Computed trials of a minibinder against an arsenate reductase

The target is arsenate reductase from Alphaproteobacteria, and the binder is a 71-residue minibinder.

Target sequence: MLKVYGLKNCDTCRKALNWLQSENIEHQFLDIRKDGFSESDLNRWLSVLDHEQLINRRGTSWRKIDPSIQESLSEVNAASLVMSEPALMKRPIFDDGKKLVLCGFRNEQQDILKSL
Starting design: SPLIRRYLIRQMIRQLRVAVRDLQRAVKYIKRLNKNSSKEKVKELIAKAKRDFERSVRKILRVYGEALAEQ

Here is the predicted structure of the unmutated complex.
């Protein structure tokens, strides 16, 4: 079962969900605030995505982070930071429950999702 | 799947590049501290940067070796 992690008030997430429905791709939506996610889930996502792909460095949540933490961000500490500040995570995340993890909703994600 | 295989190869290359950038940032930080830190502290930071980089590369190669074998 394809899982889609995000927020319903996110434009990209709404576009992705509408598109999945129109393409008749079976999926389950999980709200990252209401349903949450485990550290095990996050570690799996980081094993396919890197912290530069996963973490939104353009938003106010990032700008409020201590500059020393920003500067020291790496593969070894990214999961801990996102667990403490879930708002930093980019959305949507597509997870097929196996080895495929996608982040964002552009042509590449669409092509791969149709190939499942 | 050829699409998924190509995606995973690109993700592996990206993760290796990010590991290198993480190392470069750590080295830059150590160079700044070297002016005002003990030799023992600098040596500890170098060892940590090396361990973190090696761990990242091993994990990347293991994870993607397994994932690509399944594709």
């Amino acid at each position: 079962m394809l899982k889609v992690y995000g927020l319903k008030n996110c434009d990209t997430c709404r576009k992705a969900l509408n598109w999945l429905q129109s393409e008749n791709i079976e999926h389950q939506f999980l709200d990252i605030r209401k349903d949450g996610f485990s550290e095990s889930d996050l570690n799996r996502w980081l094993s396919v995505l890197d912290h530069e792909q996963l973490i939104n460095r353009r938003g106010t949540s990032w700008r409020k982070i201590d500059p020393s933490i920003q500067e020291s961000l790496s593969e070894v500490n990214a999961a801990s930071l996102v667990m403490s500040e879930p708002a930093l995570m980019k959305r949507p995340i597509f997870d097929d429950g196996k080895k495929l993890v996608l982040c964002g909703f552009r042509n590449e994600q669409q092509d791969i999702l149709k190939s499942l | 799947s050829p699409l998924i295989r190509r995606y995973l190869i690109r993700q592996m290359i990206r993760q290796l590049r990010v590991a290198v950038r993480d190392l470069q940032r750590a080295v830059k930080y150590i160079k700044r501290l070297n002016k005002n830190s003990s030799k023992e502290k600098v040596k500890e930071l170098i060892a940590k940067a090396k361990r973190d980089f090696e761990r990242s590369v091993r994990k990347i190669l293991r994870v993607y070796g397994e994932a690509l074998a399944e594709q």

Every structure described here, and every gain, loss or tie, is a computational estimate and not a laboratory measurement.

The first round tests L3D, near the start of helix 1 in the binder. The swap is a poorer predicted binder than the starting design, which remains the parent. L3 rests against the target's D111. D3 only grazes D111, I112 and S115. The likely reason is charge: an acidic side chain replaces a nonpolar one beside an acidic target residue.

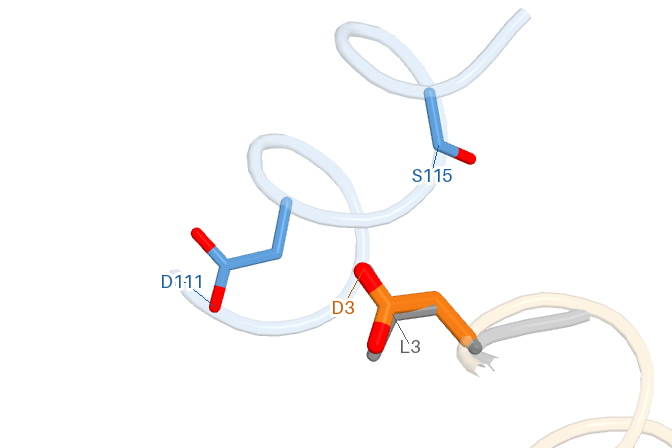
Close-up of L3D, with the old side chain in gray, the new one in orange and the target's D111 and S115 in blue. Dashes in these pictures mark polar contacts in a single prediction; the text counts only contacts that most of the models share.

Next comes Q15K, in the middle part of helix 1. Computed binding goes up, and K15 is carried forward in a new parent. Q15 hydrogen-bonds to the backbone of the target's L46, S47, V48 and L49 and lies against L49. K15 keeps the backbone bonds to L46 and L49, touches S47, V48, L49 and D50, and adds a salt bridge with E75. That new charge pairing probably outweighs the two lost hydrogen bonds.

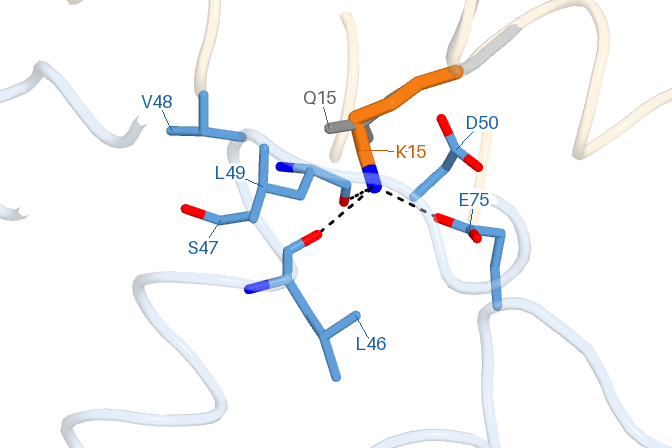
Close-up of Q15K with the target's L46, S47, V48, L49, D50 and E75.

R14W changes the neighboring position on helix 1. It underperforms the parent in silico and is dropped. R14 forms a salt bridge with the target's D50 and lies along Q53, whereas W14 has only a marginal contact with D50. Tryptophan is large and aromatic but carries no charge, so it cannot replace the ionic pairing, which plausibly accounts for the drop.

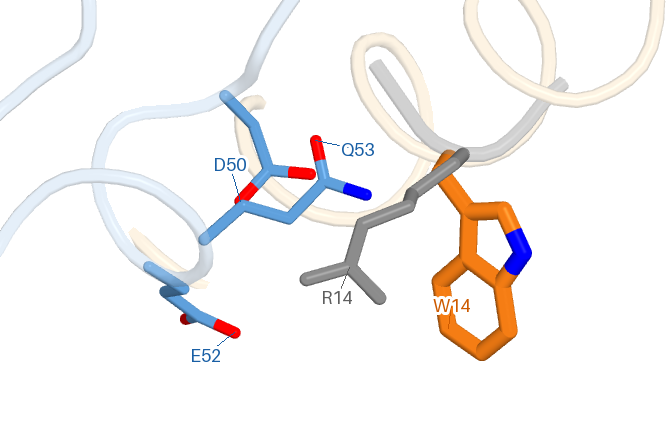
Close-up of R14W with the target's D50, E52 and Q53.

The same position is then tried as R14K. Computed binding is essentially unchanged, and the parent keeps R14. K14 holds the salt bridge with the target's D50 and the contact with Q53, and also pairs with the target's E52, while the neighboring K15 loses its contact with D50. Because lysine and arginine are both positively charged, it makes sense that either is tolerated where tryptophan is not.

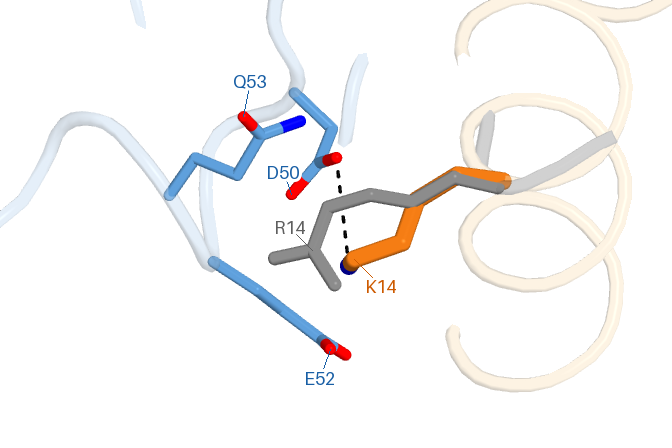
Close-up of R14K with the target's D50, E52 and Q53.

V18K places a lysine one helical turn further along helix 1. It is a far poorer predicted binder, and V18 stays. In the parent, V18 nestles among the target's D50, H51, E52 and E75; K18 keeps only E75. Y7 also loses its contact with E108, and K15 its contacts with S47 and V48. Charge alone might have favored lysine near these acids, so the compact, nonpolar shape of valine is probably what matters here.

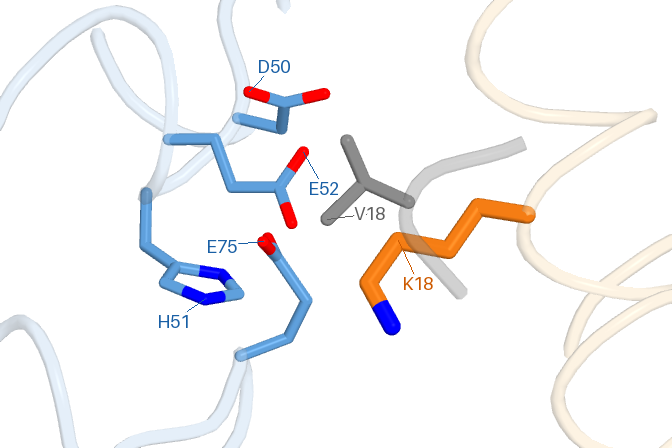
Close-up of V18K with the target's D50, H51, E52 and E75.

Three swaps arrive together in Y29R/D52E/V63F, the first on helix 1 and the others on helix 2. The combination outperforms the parent in silico and becomes the new parent. Y29 has only a slight contact with the target's E71, while R29 hydrogen-bonds to the backbone of E71 and lies against E71 and S72. E52 in the binder keeps the contact that D52 has with the target's V76. F63 extends V63's contact with S47 to V48 and K99. The larger nonpolar surface of F63 and the added reach of R29 are both plausible contributors, but the round cannot divide the credit.

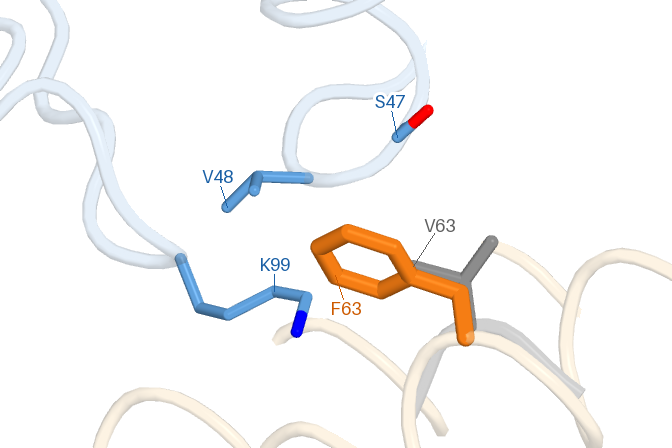
Close-up of V63F with the target's S47, V48 and K99.

L33R lies near the end of helix 1. The predicted result is level with the parent, so L33 is retained. L33 has no lasting contact with the target, and R33 gains a salt bridge with the target's E71. Since R29 and R32 already engage E71, another positive charge may simply add little.

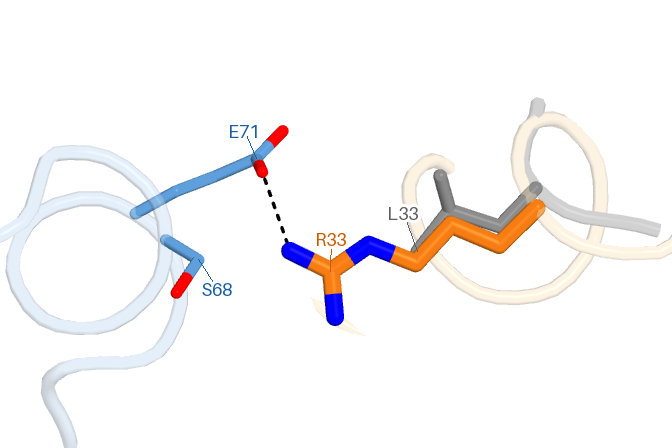
Close-up of L33R with the target's S68 and E71.

K15M/R25Y/E66A alters two positions on helix 1 and one on helix 2. Computed binding goes down, and none of the three swaps is kept. M15 still touches the target's S47, L49 and D50, but loses K15's backbone hydrogen bonds and its salt bridge with E75. R25 has light contact with H51 and L73 in the parent, and Y25 has none that lasts. Position 66 grazes K99 either way. The loss of positive charge at position 15 is a reasonable suspect, though the three changes are not separated.

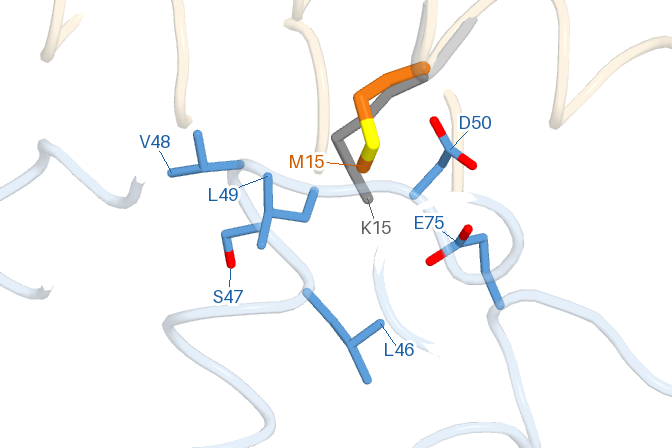
Close-up of K15M with the target's L46, S47, V48, L49, D50 and E75.

S1N changes the first residue of the binder, in the loop ahead of helix 1. It scores as an equal of the parent, and S1 remains. S1 makes slight contact with the target's S115, while N1 hydrogen-bonds to both the side chain and the backbone of that serine. These extra polar contacts evidently count for little in the prediction, and the contacts themselves do not show why.

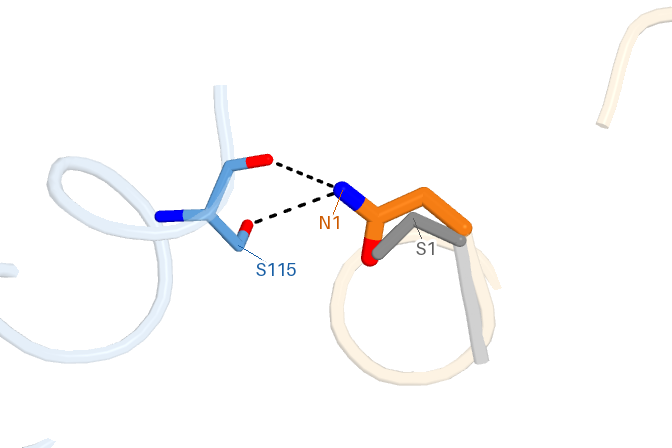
Close-up of S1N with the target's S115.

Q11N/R32K/F63H combines two swaps on helix 1 with one on helix 2. The trio is a poorer predicted binder, and the parent is unchanged. Q11 hydrogen-bonds to the target's Q53 and the backbone of V48; the shorter N11 only skims V48, L49 and Q53. R32 has a salt bridge with E71 that K32 does not form. H63 keeps V48 but gives up S47 and K99. Each swap gives up some contact, which may explain the result together, but no single one can be blamed.

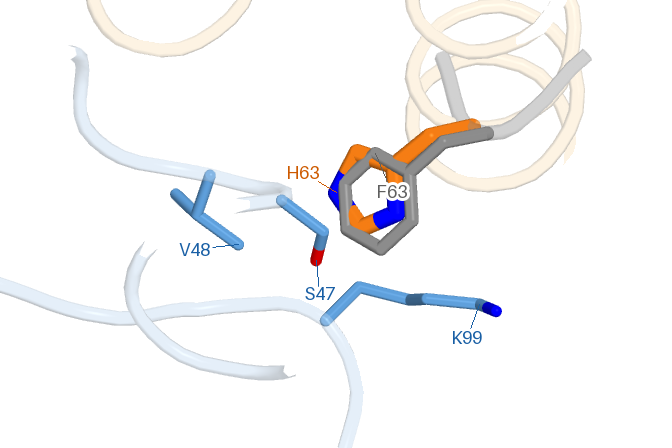
Close-up of F63H with the target's S47, V48 and K99.

L3I/Q11F/S56R pairs two changes on helix 1 with one on helix 2. It underperforms the parent by a wide margin in silico and is set aside. I3 has weaker contact with the target's D111 than L3 does. F11 leaves V48 and Q53 and settles against L102, E108 and I112. R56 gains a salt bridge with E75. Meanwhile Y7 loses L100 and its hydrogen bond to the backbone of V101. Phenylalanine cannot replace the polar bonds of Q11, and its bulk may disturb Y7, but the bundle leaves that unproven.

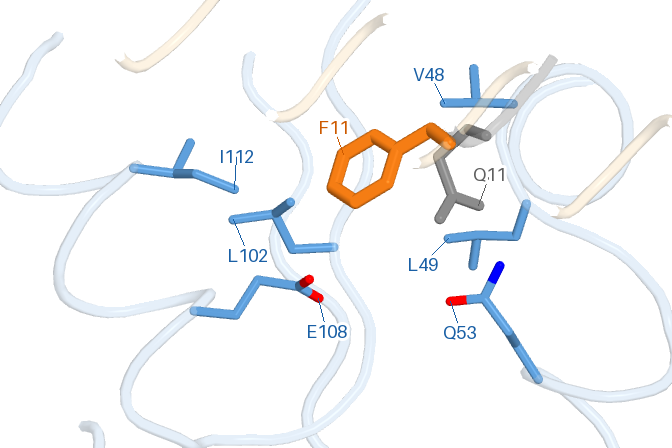
Close-up of Q11F with the target's V48, L49, Q53, L102, E108 and I112.

Y64F, on helix 2, removes a single hydroxyl group. The swap is a better predicted binder, and F64 enters the parent. Y64 hydrogen-bonds to the backbone of the target's V48, while F64 gives up that bond and lies against V48 instead. D22 also regains contact with H51. A less polar ring probably suits the nonpolar valine better, enough to offset the lost bond.

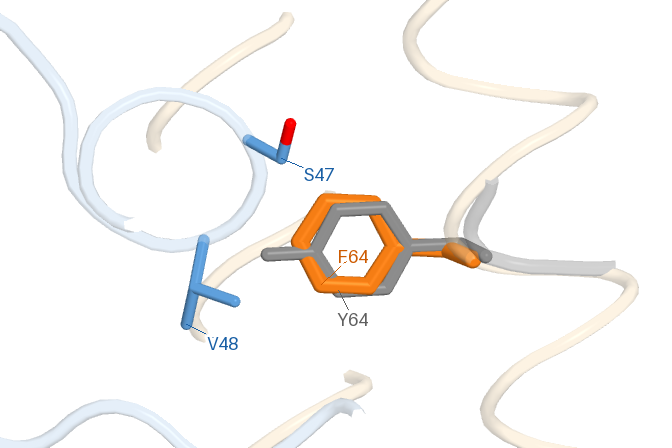
Close-up of Y64F with the target's S47 and V48.

S1D returns to the first residue of the binder. Computed binding stays about where it was, so S1 is kept. D1 hydrogen-bonds to the target's S115, which S1 only brushes, and I4 loses its contact with L100. The small gain and small loss may cancel.

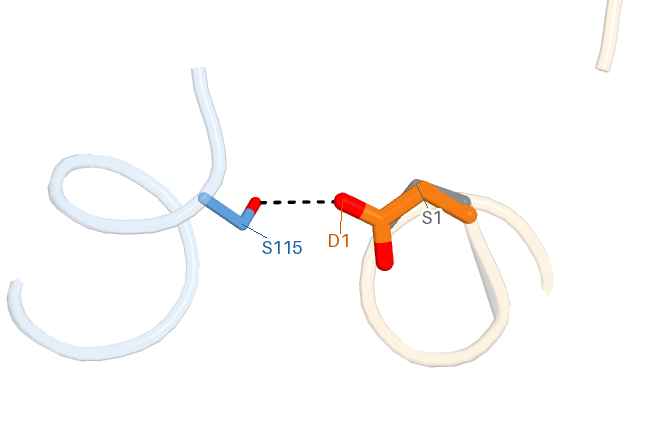
Close-up of S1D with the target's S115.

E66P puts a proline into helix 2. It neither gains nor loses appreciably against the parent, which keeps E66. Both residues have only a slight contact with the target's K99, and E52 in the binder loses its contact with V76. The weak contact at position 66 fits a neutral outcome. Proline generally disfavors the interior of a helix, however, so this tie deserves caution.

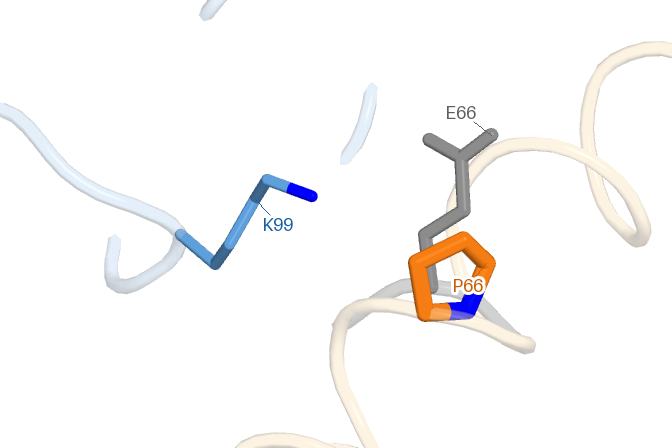
Close-up of E66P with the target's K99.

D22E lengthens an acidic side chain on helix 1. The prediction is a near tie, and D22 stays. D22 hydrogen-bonds to the target's H51 and to the backbone of E75, and touches S74. E22 keeps the E75 backbone bond and the S74 contact but loses H51. Both side chains are negative and sit close to the acidic E75, so the swap leaves the main character of the position intact.

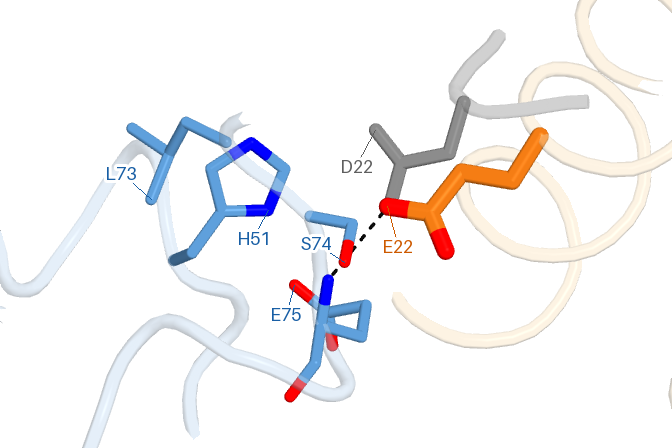
Close-up of D22E with the target's H51, L73, S74 and E75.

E52N, on helix 2, removes a negative charge from the binder. Its computed binding matches the parent's, and E52 is retained. N52 makes the same contact with the target's V76, although V18 loses its contact with E75. The unchanged contact suggests that charge at position 52 matters little.

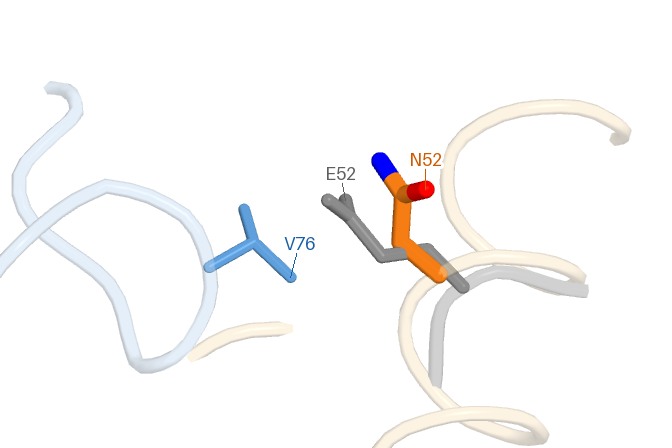
Close-up of E52N with the target's V76.

The best design overall is therefore the parent left after Y64F. It carries Q15K, Y29R, D52E, V63F and Y64F, and is a far better predicted binder than the starting design.

Final design: SPLIRRYLIRQMIRKLRVAVRDLQRAVKRIKRLNKNSSKEKVKELIAKAKREFERSVRKILRFFGEALAEQ

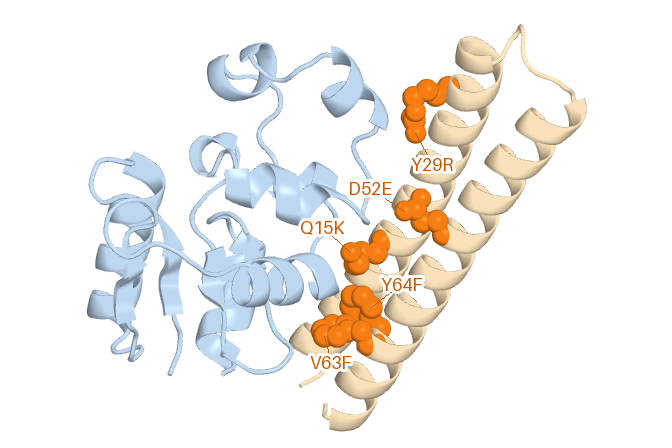
The whole final complex, target pale blue and binder pale orange, with the side chains that differ from the start as orange spheres.

Taken together, the predictions favor a binder that answers this target's acidic patches with positive charge and its nonpolar spots with well-fitted nonpolar side chains. On helix 1, position 14 calls for arginine or lysine to pair with D50, and position 15 favors lysine, which reaches E75 while holding the backbone of L46 and L49. R29 and R32 both engage E71, but their separate worth is untested, and a further arginine at position 33 brings no predicted gain. Position 18 needs compact valine rather than lysine, even with acids nearby. Leucine is favored over aspartate at position 3, beside D111. Q11 is best left alone on present evidence, since asparagine and phenylalanine appear there only in losing combinations.

On helix 2, phenylalanine at position 64 is favored against V48, and phenylalanine at 63 probably helps by covering S47, V48 and K99, though it was never tested alone. Positions 1, 52 and 66 tolerate the single swaps tried, so they offer little predicted leverage. The main things to avoid are an acid facing D111, an uncharged aromatic in place of R14, and a charged chain where V18 fits. An added hydrogen bond or salt bridge is no guarantee of a better prediction: several swaps gain one without improving, and Y64F improves while losing one.